# Redesigning a minibinder against a cyclic nucleotide-binding protein

A largely helical surface that mixes greasy side chains with charged and polar ones poses a chemical problem: a binder must cover it while compensating for any polar groups it strips of water. Here that surface belonged to a cyclic nucleotide-binding domain-containing protein from Pseudomonadota, and the binder was a 74-residue pair of helices. All structures and binding effects described here were computed, not measured.

Target sequence: MFKRLVPALTADESNILKSYMKAGNAPIGSIIMELGDRNKDIFFMISGSYEIYQRVDILSSPNALRIASLEGANILGEMNLFLSDSRQATVVATSECKYFKISHDKLEELLEENPIIAAKLYQQAGKILTTRLKSVQDNIYDRMIHTAENTHIAIKNMNKYIGPTKKCSIALARKLFPTKAS

Starting binder: MKEKKRKILKKAKKSLAKRFKEIEAILLKLLEFLEDGDFNADDWEKVNELLDEFNDAYKKVEQELEEAIKEVIS

Each variant was made by mutating the parent, the best binder so far.

1. Phe20Met+Glu35Asp changed the first helix. Phe20 had nestled among target Phe82, Leu83, Gly126, Leu129, Thr130 and Leu133, while Glu35 had grazed target Leu59 and Ser60. Following these mutations, predicted binding was greatly reduced, and the parent was kept. The variant could not be placed reliably on the target. Losing a well-surrounded aromatic ring seemed the likelier cause, though neither mutation was tested alone.

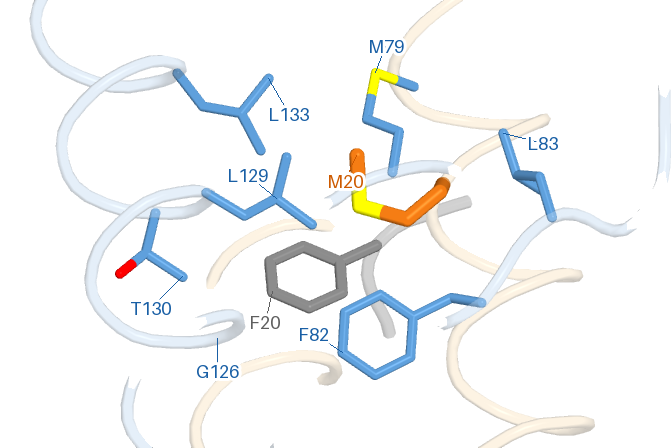
Phe20Met, with the old side chain gray, the new one orange, and target residues including Phe82, Leu129 and Leu133 blue. Each close-up shows one of several predicted models, with close polar atoms joined by dashes; a bond that most other predictions lack is treated as absent in the text.

2. In Arg6Gln+Ile69Phe, Arg6 had touched target Leu111 and Pro115 and formed a salt bridge and backbone hydrogen bond with Glu112. Ile69, in the second helix, had rested on target Ala119 and Gln123. This variant was predicted to associate more readily and became the parent. Gln6 kept the hydrogen bond without the salt bridge, while Phe69 additionally reached target Tyr122. Aromatic packing plausibly helped, but either mutation could have contributed.

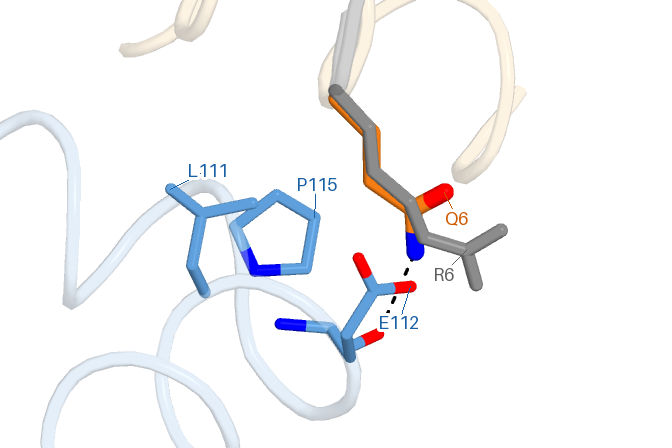
Arg6Gln beside target Leu111, Glu112 and Pro115.

3. Phe20Met+Phe69Val replaced the ring lying between target Phe82 and Leu133 and the ring against target Ala119, Tyr122 and Gln123. The computed verdict was much worse binding, so the parent stayed. The binder shifted, with Met20 retaining only target Leu83, Leu129 and Leu133, and Val69 losing Tyr122. Flexible methionine and short valine probably filled these spaces less well.

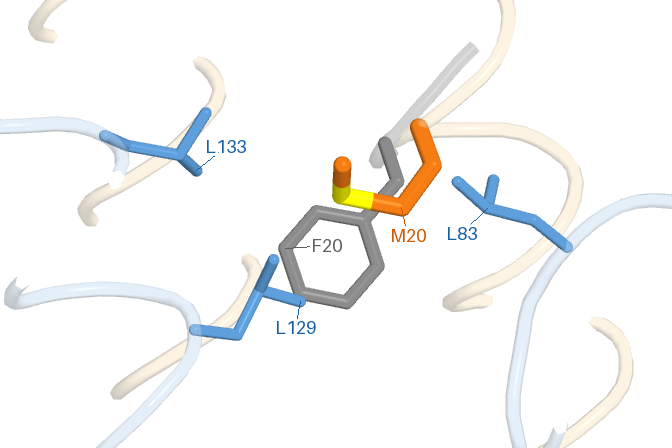
Phe20Met near target Leu83, Leu129 and Leu133, with the parent overlaid on the new pose.

4. In Phe39Asp+Leu65Val, loop residue Phe39 had leaned on target Met144. Leu65 had met target Gly126 and Lys127, with a backbone hydrogen bond to Gln123. Predicted binding stayed about level, and neither mutation was kept. Asp39 touched target Thr151 instead, and Val65 preserved leucine's contacts, suggesting that neither position needed its full bulk.

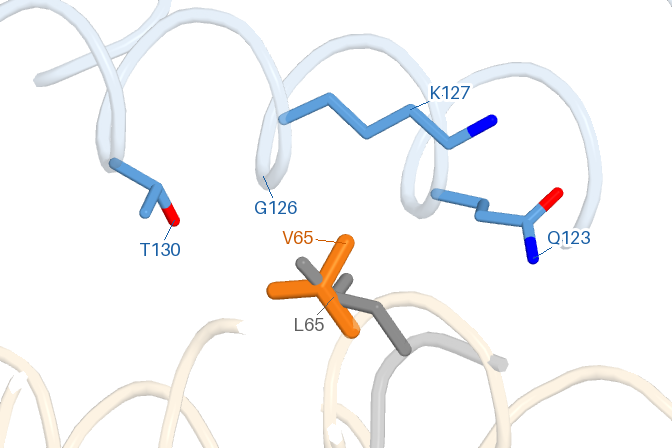
Leu65Val beside target Gln123, Gly126, Lys127 and Thr130.

5. Lys10His+Asn48Lys altered a lysine that touched target Leu111 and paired with Glu112, and an asparagine without a lasting partner. Modelled binding was essentially preserved, and the parent remained. His10 kept only the Leu111 contact, and Lys48 stayed unengaged, so the salt bridge appeared dispensable.

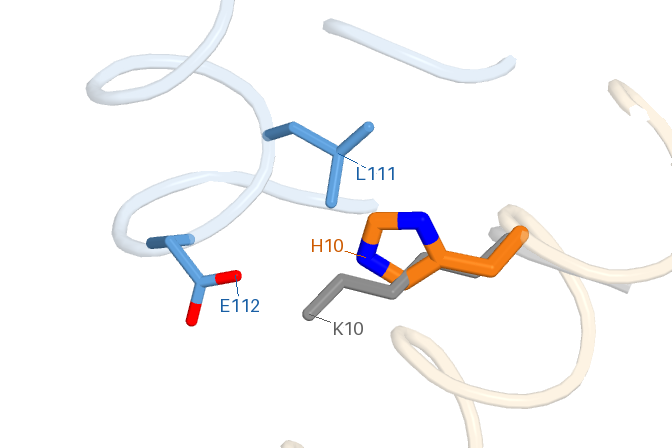
Lys10His beside target Leu111 and Glu112.

6. In Lys5Leu+Lys21Met, Lys5 had lain against target Pro115 and Ile116, and Lys21 against target Leu83. The pair left an about equally good predicted binder and was set aside. Both replacements kept those contacts, probably because lysine's hydrocarbon stem had already supplied similar packing.

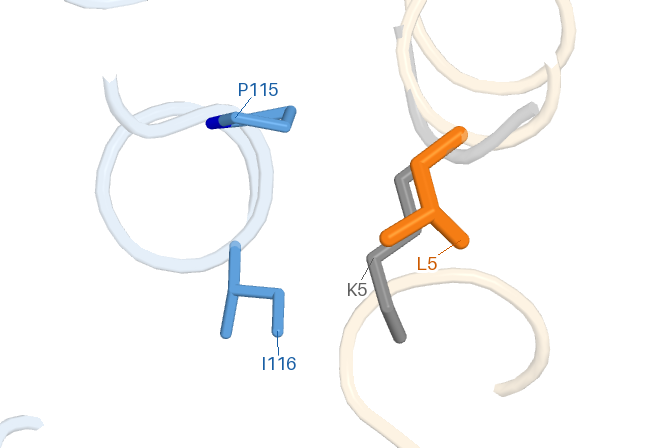
Lys5Leu beside target Pro115 and Ile116.

7. Phe39Leu+Ala41Lys changed the loop contact with target Met144 and a second-helix alanine with no regular partner. Following these mutations, computed binding was practically unaltered, and the parent was retained. Leu39 only brushed Met144 and Lys41 found no partner, again suggesting that the loop's ring contributed little.

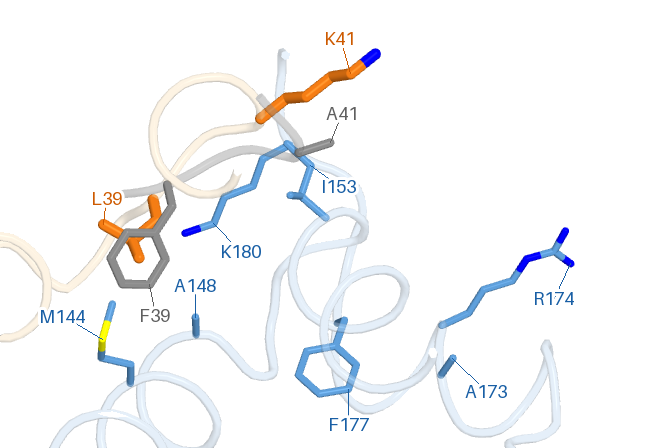
Phe39Leu+Ala41Lys with target residues including Met144, Ala148 and Phe177.

8. In Leu31Thr+Asn48Asp, Leu31 had touched target Ile140 from the first helix, while Asn48 had made no persistent contact. The variant was expected to associate about as readily as the parent, which stayed. Thr31 still reached Ile140, perhaps through its methyl group, and Asp48 remained free.

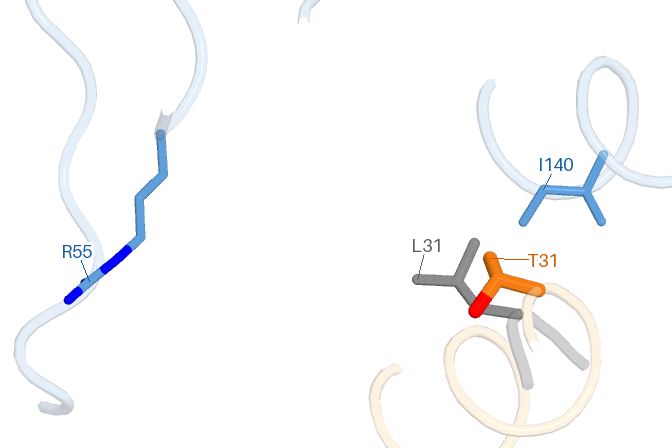
Leu31Thr near target Arg55 and Ile140.

9. Leu28Asn+Asn40Lys changed a first-helix residue and a loop residue, neither in steady contact with the target. The predicted verdict was little change, and the pair was dropped. Asn28 skimmed target Leu59 and Lys40 engaged nothing, as suited positions outside the main interface.

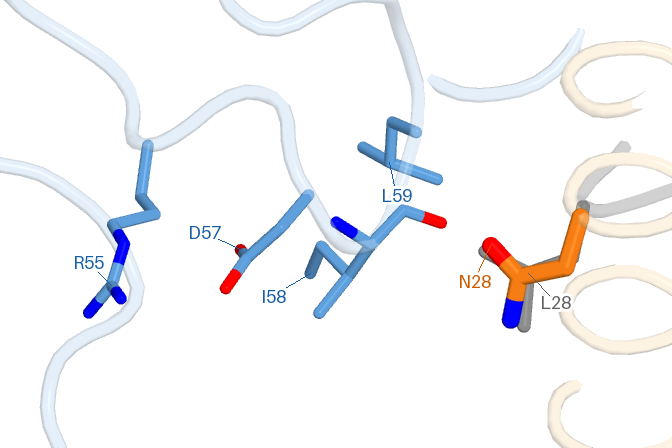
Leu28Asn near target Arg55, Asp57, Ile58 and Leu59.

10. In Leu16Arg+Ile23Val, the original residues had flanked binder Phe20, with Leu16 against target Phe82 and Ile23 against target Leu133. Predicted binding dropped sharply, and the parent stood. No dependable bound arrangement emerged. Forcing a charge into a greasy patch was a likely cost, although shortening residue 23 may also have mattered.

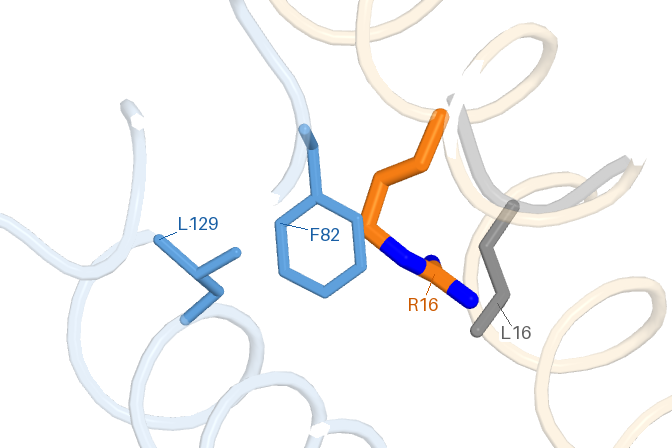
Leu16Arg beside target Phe82 and Leu129.

11. Glu35Met+Phe39Leu changed residues that in this parent touched target Asn63 and Met144, respectively. Modelled binding under these mutations was roughly preserved, and neither was adopted. Met35 grazed target Leu59 and Ser60, and Leu39 grazed Met144, probably burying too little surface to matter.

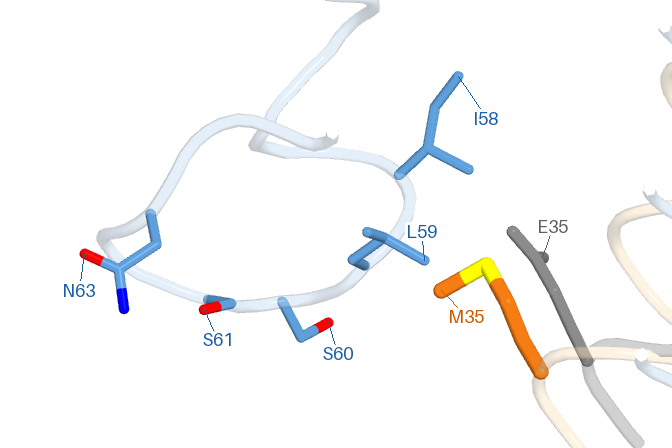
Glu35Met near target Leu59, Ser60 and Asn63.

12. In Trp44Leu+Asn48Ser, both in the second helix, Trp44 had rested on target Ile145, while Asn48 had lacked a stable partner. The pair left a comparable predicted binder, so the parent continued. Leu44 met target Leu172, Ala173, Leu176 and Phe177, and Ser48 also met Leu176. These new contacts may merely have offset the lost tryptophan packing.

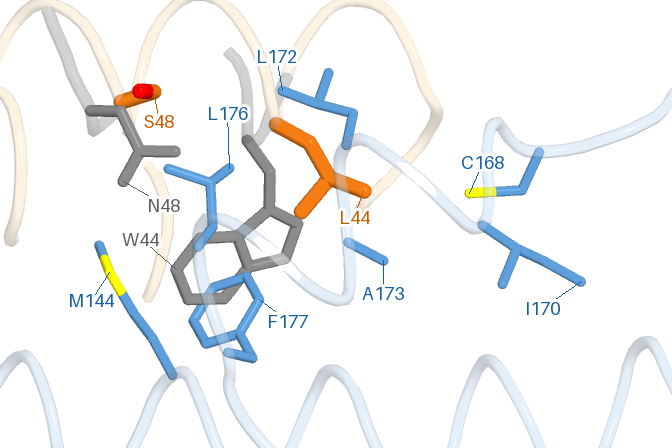
Trp44Leu+Asn48Ser with target residues including Leu172, Ala173, Leu176 and Phe177.

13. Ala41Tyr+Leu65Thr replaced the unengaged alanine and the leucine beside target Gln123, Gly126 and Lys127. Following these mutations, predicted binding was largely unaltered, and both were discarded. Tyr41 found no lasting partner. Thr65 lost the backbone hydrogen bond to Gln123 but kept its other contacts, and binder Glu66 gained such a bond, possibly compensating.

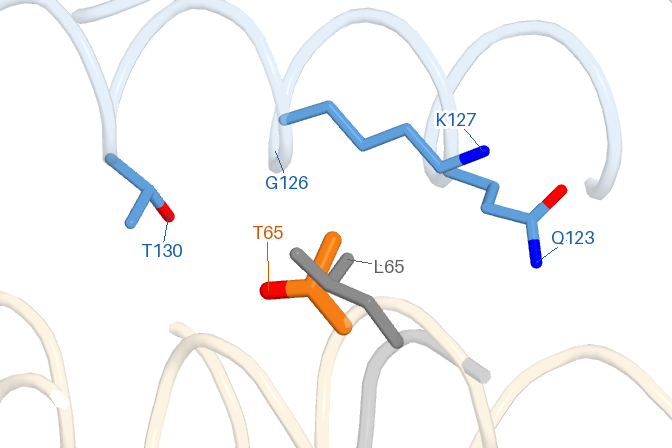
Leu65Thr beside target Gln123, Gly126, Lys127 and Thr130.

14. In Ala17Thr+Glu35Asp, Ala17 had sat against target Phe82 and Glu35 against target Asn63. The variant was computed to associate about as readily as the parent and was not kept. Thr17 only brushed Phe82, and Asp35 had no consistent contact. This tolerance of Glu35Asp pointed to Phe20Met as the first variant's main problem.

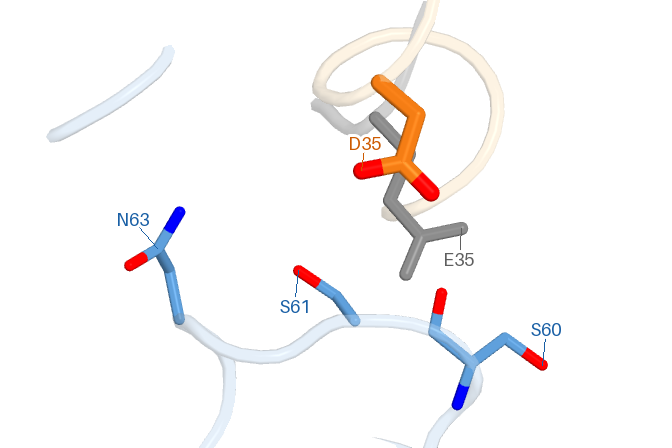
Glu35Asp near target Ser60, Ser61 and Asn63.

15. Phe69Asn+Val72Leu changed the end of the second helix, where both residues had covered target Ala119 and Phe69 had also met Tyr122 and Gln123. The predicted verdict was far worse binding, and the parent stayed. No trustworthy complex was obtained. A small polar amide probably could not replace the ring, though crowding by Leu72 was also possible.

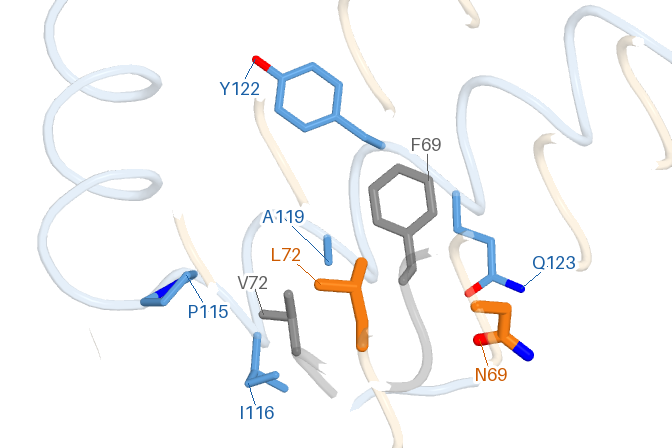
Phe69Asn+Val72Leu with target residues including Ala119, Tyr122 and Gln123.

16. In Leu9Val+Lys13Met, both in the first helix, Leu9 had touched target Leu111, Pro115, Ala118 and Ala119. Lys13 had formed a salt bridge with target Glu108 and had lain against Tyr122, hydrogen-bonding to it. Predicted binding rose, and this variant became the parent. Val9 met target Leu111, Ala119 and Tyr122, while Met13 contacted target Phe82 and Tyr122. Uncharged methionine may have suited these rings better than lysine, but its effect could not be separated from valine's.

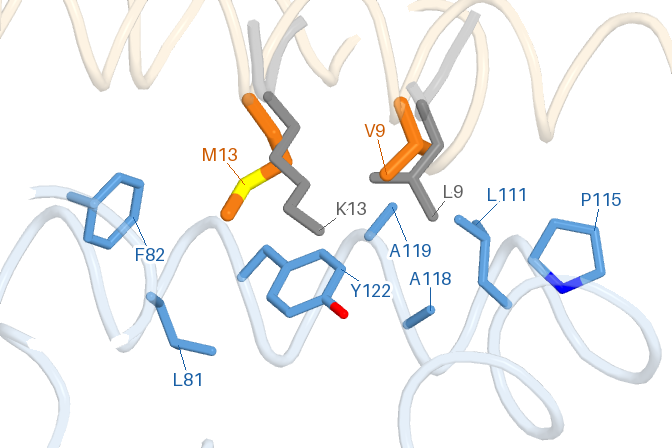
Leu9Val+Lys13Met with target residues including Phe82, Leu111, Ala119 and Tyr122.

The best design overall carried Arg6Gln+Leu9Val+Lys13Met+Ile69Phe. It was predicted to bind far better than the starting binder, with a confidently modelled interface.

Final binder: MKEKKQKIVKKAMKSLAKRFKEIEAILLKLLEFLEDGDFNADDWEKVNELLDEFNDAYKKVEQELEEAFKEVIS

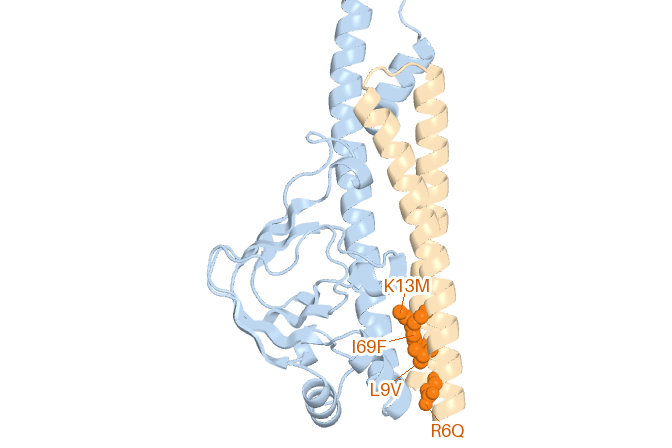
The final complex, with the target pale blue, the binder pale orange and the mutated side chains as orange spheres.

The predictions favored a continuous nonpolar face across both binder helices. Its apparent anchors were aromatic: Phe20 among target Phe82, Leu83, Leu129 and Leu133, and Phe69 against target Ala119 and Tyr122. Around them, the preferred design had hydrophobic Val9, Met13, Leu16, Ile23 and Val72, with Gln6 hydrogen-bonding to the target backbone. Because mutations came in pairs, these individual roles remained inferences, and other contacting binder residues, such as Leu27, Leu51, Phe54 and Tyr58, went untested.

The salt bridges from binder positions 6, 10 and 13 appeared expendable, and positions such as 35, 39, 41, 48 and 65 accepted varied side chains without predicted gain. The changes to avoid, by these predictions, were replacing the ring at position 20, putting a small or polar residue at 69, and introducing charge at 16 beside target Phe82.